Scientist: The target is a DUF5678 domain-containing protein from Archaeoglobus, possibly just one domain of it: MEKIVLSLLHDGKQWIAKNGEIVAKGETLDELDKEIESVVRKKYPGKKVKVSMEFDYSSIPFWIIQYHPYYLYRVIYI

The starting binder is a nanobody: QVQLVESGGGLVQAGGSLRLSCAASGFTFRKLLSRWYRQAPGKEREWVAAILYKNGRTYYADSVKGRFTISRDNAKNTVYLQMNSLKPEDTAVYYCNVVVVSDDDRVLEYWGQGTQVTVSA

Here is the predicted structure of the unmutated complex.
Amino acid sequence: MEKIVLSLLHDGKQWIAKNGEIVAKGETLDELDKEIESVVRKKYPGKKVKVSMEFDYSSIPFWIIQYHPYYLYRVIYI
Amino acid sequence: QVQLVESGGGLVQAGGSLRLSCAASGFTFRKLLSRWYRQAPGKEREWVAAILYKNGRTYYADSVKGRFTISRDNAKNTVYLQMNSLKPEDTAVYYCNVVVVSDDDRVLEYWGQGTQVTVSA
């Protein structure tokens, strides 16, 4: 199983998940996840992929710390 | 068995100081952050402070900024809340909270039972 690690952040308008190879964006987490799936399927055709996302600790918004710690770490399987 | 035990609460005069401790035991999961909350009688629980495990960055509610300091001692698995310049409005039960990532990649929270802080005029 291929493993991909992305940094997760929110710029005030949308979610962004990225590393040195991959950039995916979406206004919602569902849209972000669809974009991640599209990019990963093209890059790793026919392979199972675990994508882990940890929030960029330099940029964590206060509202995530206070209200939504569940957004600090996310995993999807493609 | 995961356990969080708060200690260090008590009665203190306004202007005084207390240091709360939150000792963690039985944790096998990676910790993301620790937080302190408080709840005064008849009020909703409110967030007070947080510290991130990875980089040690801290966050504070406006009502405590400049007076309270959150810190941690990784060797003791303990998080502290240093409370200075205490006011009667700081009177509450204080709860610690730890956010972790489980073995199946879920974010989970654990809460302590709370410690009473009472600030007399």

Each chain is numbered sequentially, with no antibody numbering scheme. Where is the site?

Colleague: It spans the target's helical residues F62, I65, Q66, P69, Y70 and L72, a loop from Y57 to I60, and strand residues K50, E54, Y73 and V75. All structures and effects here come from computed predictions, not measurements.

Scientist: The first trial is R30->H in the binder's CDR1, where arginine forms a salt bridge with target E54. Which way is affinity predicted to shift?

Colleague: Downward. Histidine only grazes E54. Shorter and mostly uncharged, it is probably a poor partner for that carboxylate.

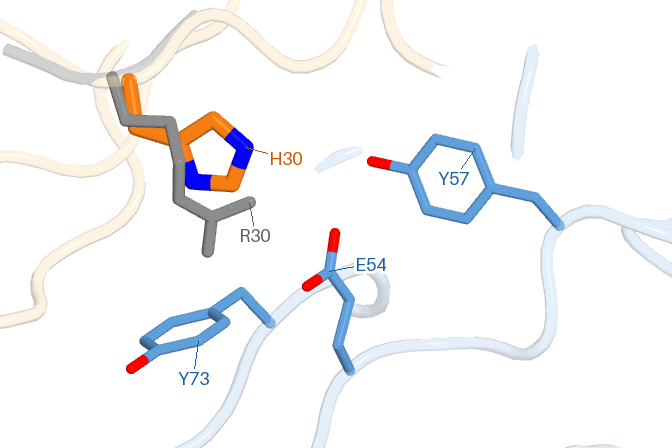
R30->H near target E54, Y57 and Y73, with the old side chain gray, the new one orange and target residues blue. Each close-up shows one of several predicted models, with close polar atoms joined by dashes; the text counts only contacts that most of the models share.

Scientist: With R30->K at that same salt bridge, is binding predicted to be lost?

Colleague: Yes, it declines. Lysine keeps the charge but hardly reaches target E54, suggesting that arginine's length and forked tip matter.

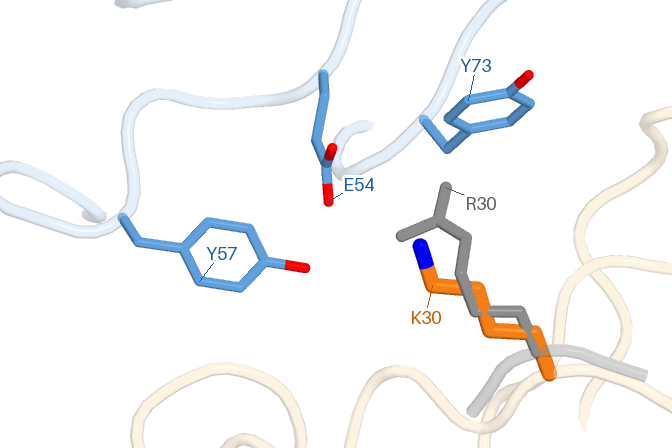
R30->K near target E54, Y57 and Y73.

Scientist: Next come L52->I in CDR2 and V101->L in CDR3. L52 lies against target Y57, I60 and I65, and V101 against target Y73. What is the expected effect on the interaction?

Colleague: It tightens, and both replacements enter the parent sequence, the best so far. I52 touches only Y57, while L101 stays on Y73. Binder E109 gains contact with target P69, and binder D105 loses its hydrogen bond to Y73. The contacts don't explain the gain, and neither replacement can be credited alone.

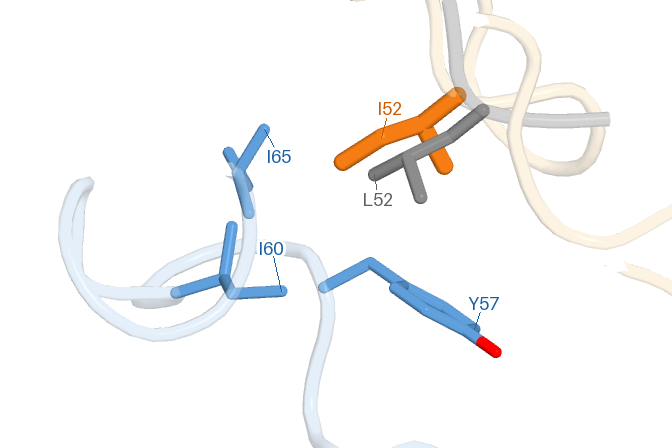
L52->I near target Y57, I60 and I65.

Scientist: Now I52->W with D105->E. I52 touches target Y57, while D105, in CDR3, pairs with target K50 and rests on Y73 and V75. Predict the direction.

Colleague: Affinity likely drops steeply. W52 adds target I60, I65 and L72, and E105 keeps its contacts and adds a hydrogen bond to Y73. But binder V107 and E109 stop packing against target Y70, so the added bulk may disturb the fit elsewhere.

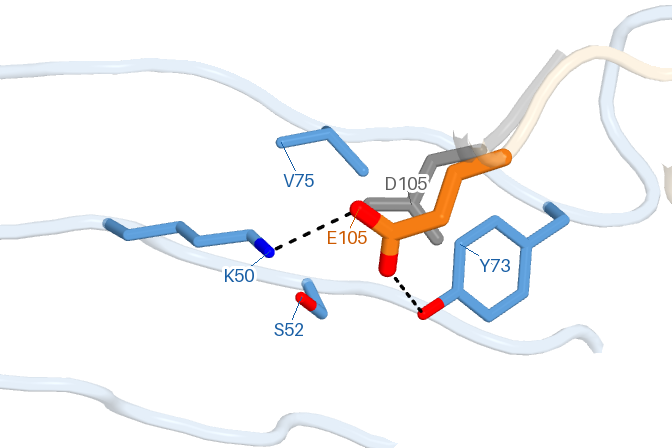
D105->E near target K50, Y73 and V75.

Scientist: Take L32->I with D105->R. CDR1's L32 rests on target L72, and D105 still pairs with target K50. Is binding expected to suffer?

Colleague: Yes, severely, and no reliable bound arrangement emerges. Arginine could repel K50, or isoleucine could fit badly; this trial cannot separate the two.

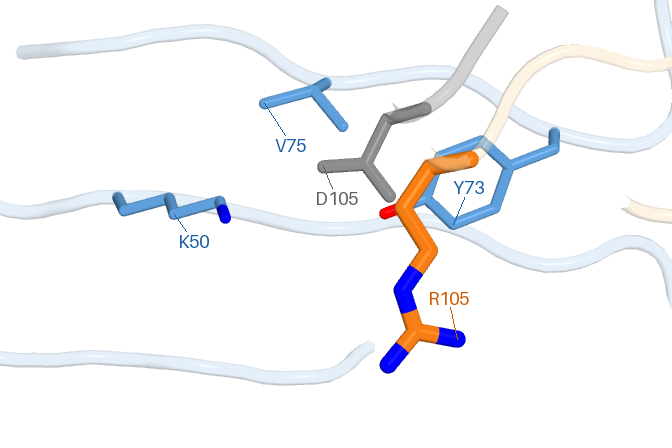
D105->R near target K50, Y73 and V75.

Scientist: In CDR2, Y59 sits against target F62 and I65. What is Y59->W predicted to do?

Colleague: It tightens the interaction and joins the parent sequence. W59 covers target I60, F62 and I65. Binder I52 now reaches I65, and binder R57 hydrogen-bonds to target Y57's backbone, though framework residues Y37 and W47 release target Q66. The broader ring probably fills this hydrophobic patch better.

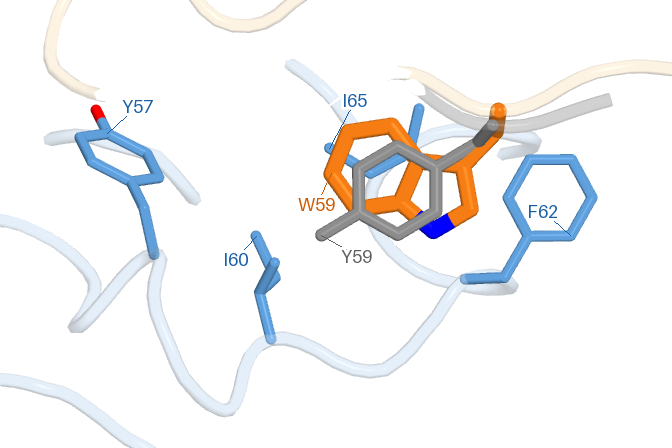
Y59->W near target Y57, I60, F62 and I65.

Scientist: CDR3's V99 rests on target P69. Which way should V99->A move affinity?

Colleague: Downward, by prediction. Alanine scarcely meets P69 and probably leaves its nonpolar ring poorly covered. The framework regains its contacts with target Q66, but that doesn't compensate.

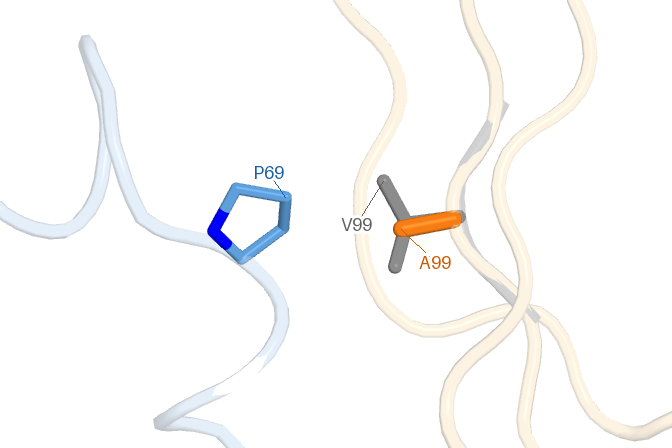
V99->A near target P69.

Scientist: CDR1's L33 nestles against target I65 and L72. Does predicted binding fall with L33->K?

Colleague: Yes, sharply, and the binder has no dependable placement. Burying a charge between those hydrophobic side chains is probably too costly.

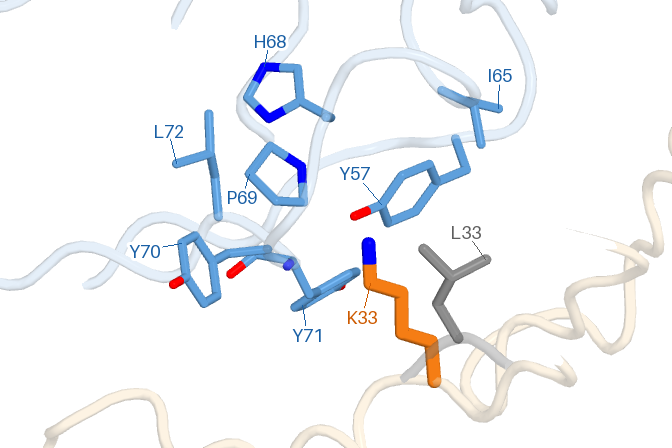
L33->K near target I65, P69 and L72.

Scientist: Next are R35->N and D105->F. CDR1's R35 hydrogen-bonds to the backbone of target I65 and Q66, and D105 meets target K50, Y73 and V75. What happens to the modelled interaction?

Colleague: It loosens greatly. N35 makes no lasting contact, probably being too short. F105 touches the same three residues without a salt bridge, and binder V107 leaves Y73. Either replacement could contribute.

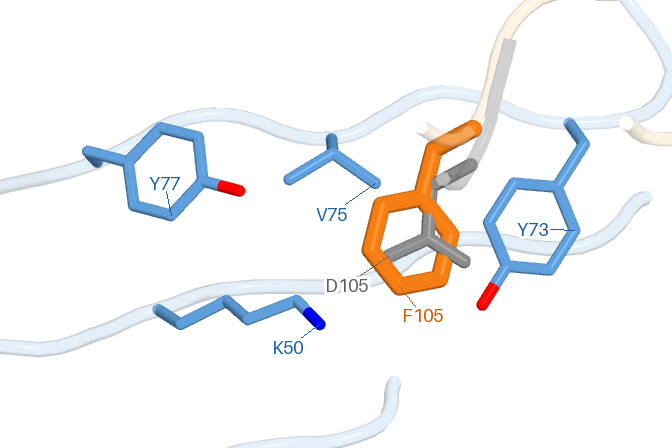
D105->F near target K50, Y73 and V75.

Scientist: Consider W59->Y with L101->I. W59 covers target I60, F62 and I65, and L101 touches target Y73. Predict the shift in affinity.

Colleague: Likely far downward. Both new residues keep those partners, but binder L33 and I52 lose target I65, and binder R57 loses its bond to target Y57. Tryptophan may help seat its neighbors, though isoleucine's share of the loss is unknown.

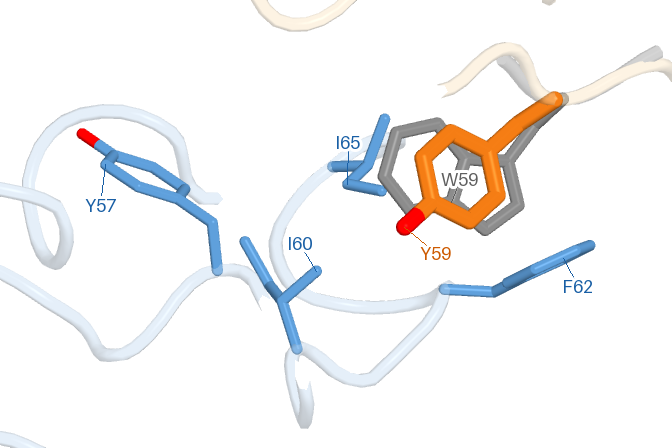
W59->Y near target Y57, I60, F62 and I65.

Scientist: CDR1's S34 has no stable contact with the target. Is any binding expected to be lost with S34->M?

Colleague: No, it's about preserved, and the parent sequence keeps serine. Methionine finds no steady partner either, so the position probably lies outside the interface.

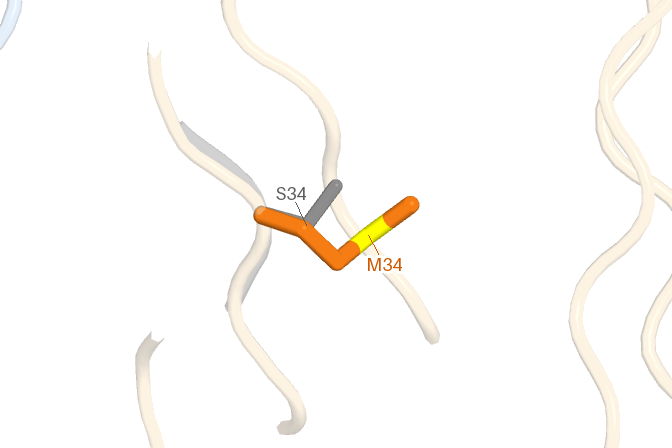
S34->M, with no target residue close enough to be drawn.

Scientist: Now I52->W with R57->L, both in CDR2. I52 touches target Y57 and I65, and binder R57 hydrogen-bonds to the backbone of target Y57 and S58. What is the predicted effect?

Colleague: A much looser interaction. L57 only brushes target Y57, and its side chain cannot hydrogen-bond. W52 meets target Y57, I60 and L72, while binder L32 loses L72, hinting at crowding. Both trials containing W52 fare badly, but neither isolates it.

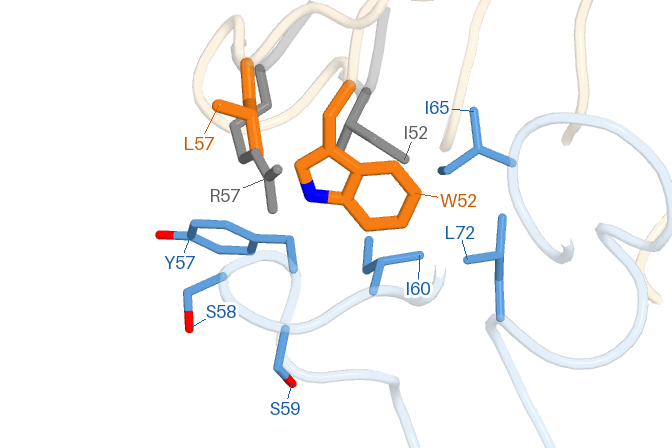
I52->W and R57->L near target Y57, S58, I60, I65 and L72.

Scientist: Take L32->I alone, where leucine rests on target L72. Which way does computed affinity go?

Colleague: Steeply downward. I32 touches target Y57 instead of L72. Branching next to the backbone probably gives it the wrong shape despite its identical size. That could be enough to explain the earlier result alongside D105->R.

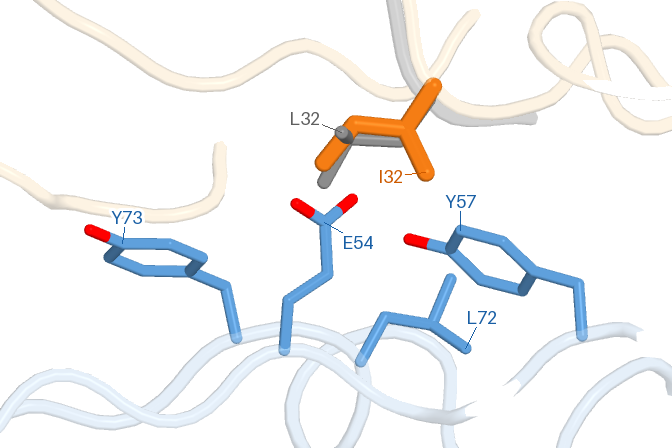
L32->I near target Y57 and L72.

Scientist: And D105->F alone, where aspartate pairs with target K50 and touches Y73 and V75? Is binding predicted to weaken?

Colleague: Yes, it declines. F105 contacts all three without a salt bridge, and its large, rigid ring may suit this spot poorly. The drop is smaller than with R35->N included, suggesting that asparagine does harm of its own.

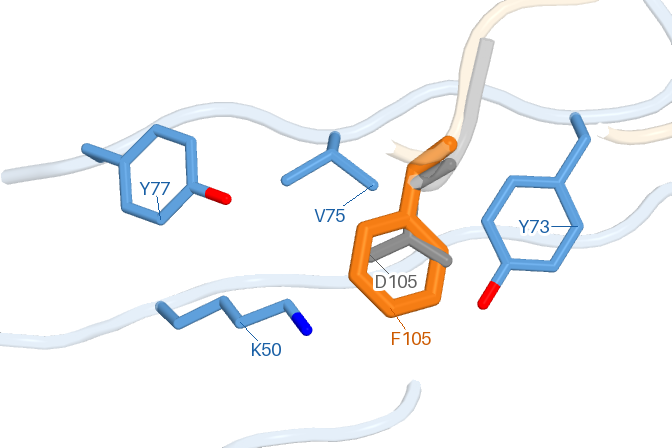
D105->F near target K50, Y73, V75 and Y77.

Scientist: Next, R30->Y with E109->Y. R30 pairs with target E54, and CDR3's E109 hydrogen-bonds to target Y70. Say what they are expected to do.

Colleague: They loosen the interaction greatly. Y30 offers E54 only a hydrogen bond. Y109 touches target P69 and bonds to Y70's backbone, while binder V107 loses target Y73. Losing the salt bridge fits the earlier results at position 30, but Y109 may also contribute.

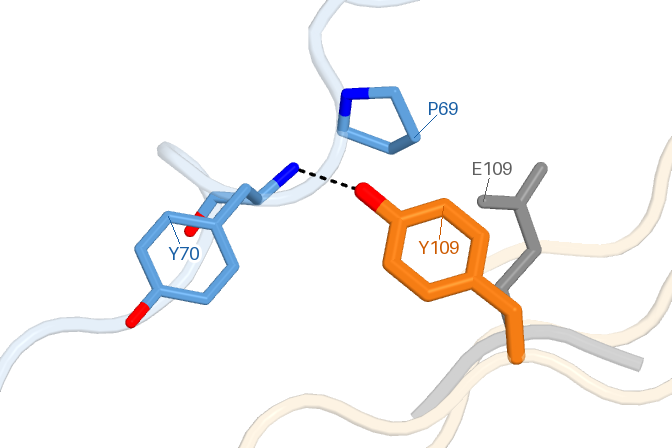
E109->Y near target P69 and Y70.

Scientist: Back to V99, resting on target P69. Predict the direction for V99->Y.

Colleague: Upward; affinity likely rises, and the parent sequence takes it. Y99 spans target P69 and Y70. Binder L33 also reaches P69 and binder R57 bonds to target I60's backbone, although binder E109 loses its bond to Y70. Aromatic rings pack well on proline, and the order of alanine, valine and tyrosine suggests that more coverage helps here.

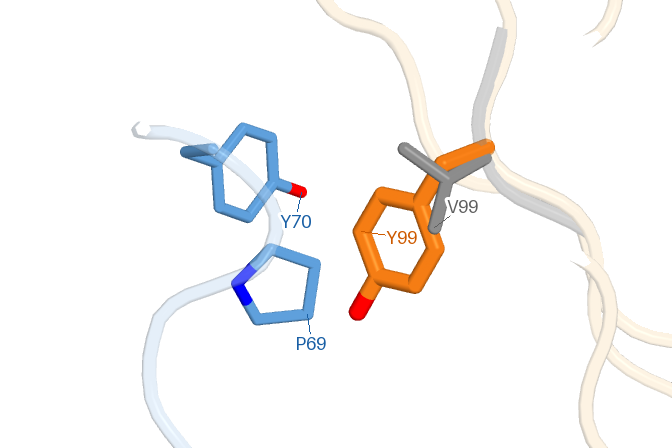
V99->Y near target P69 and Y70.

Scientist: R35 bonds to the backbone of target I65 and Q66. Does R35->K cost any predicted binding?

Colleague: No, it's roughly preserved, and arginine stays. K35 keeps the bond to I65 and also lies against that residue. A long, positive hydrogen-bond donor seems sufficient.

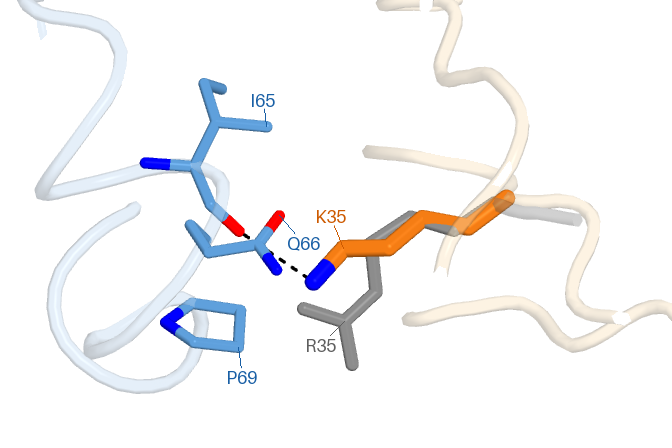
R35->K near target I65, Q66 and P69.

Scientist: What does D105->L do in the prediction, where aspartate meets target K50, Y73 and V75?

Colleague: Nothing notable; the interaction holds, and aspartate stays. L105 keeps Y73 and V75 but loses K50. The salt bridge therefore seems dispensable, perhaps because a moderately sized hydrophobic side chain makes up for it.

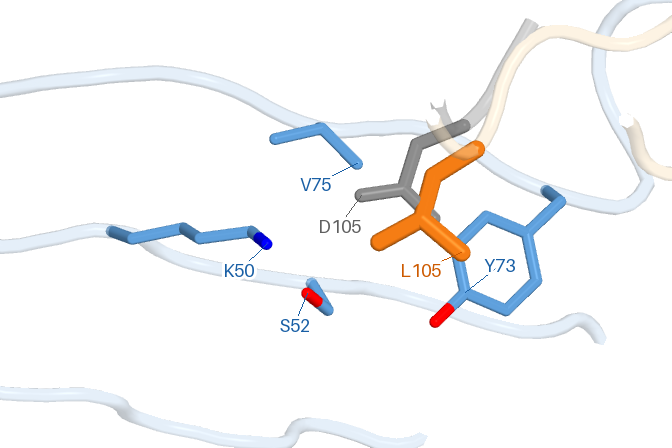
D105->L near target K50, Y73 and V75.

Scientist: Which design comes out best overall?

Colleague: The one carrying L52->I, Y59->W, V99->Y and V101->L. It has a confidently modelled interface and is predicted to bind far better than the starting nanobody: QVQLVESGGGLVQAGGSLRLSCAASGFTFRKLLSRWYRQAPGKEREWVAAIIYKNGRTWYADSVKGRFTISRDNAKNTVYLQMNSLKPEDTAVYYCNVYVLSDDDRVLEYWGQGTQVTVSA

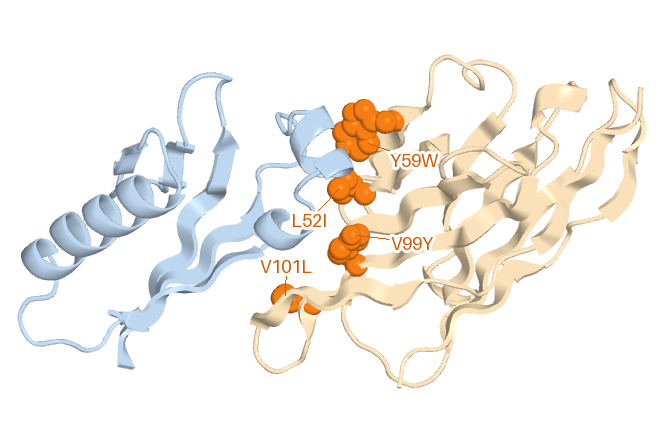
The final complex, with the target pale blue, the binder pale orange and side chains that differ from the start as orange spheres.

Scientist: So what does this target want from a binder?

Colleague: The predictions favor well-shaped hydrophobic coverage: tryptophan at binder position 59 over target I60, F62 and I65, tyrosine at 99 over target P69 and Y70, and leucines at 32 and 33 against target L72. Binder I52 and L101, on target Y57 and Y73 respectively, are favored as a pair.

Among polar contacts, they favor arginine at binder position 30 for target E54, and arginine or lysine at 35 for the helix backbone. Binder R57 bonds to the target's loop backbone, though its value is never isolated. Position 105 accepts aspartate or leucine.

They disfavor histidine or lysine at binder position 30, isoleucine at 32, lysine at 33, alanine at 99 and phenylalanine at 105. Asparagine at 35 and tryptophan at 52 are suspect too, though each appears only alongside another replacement.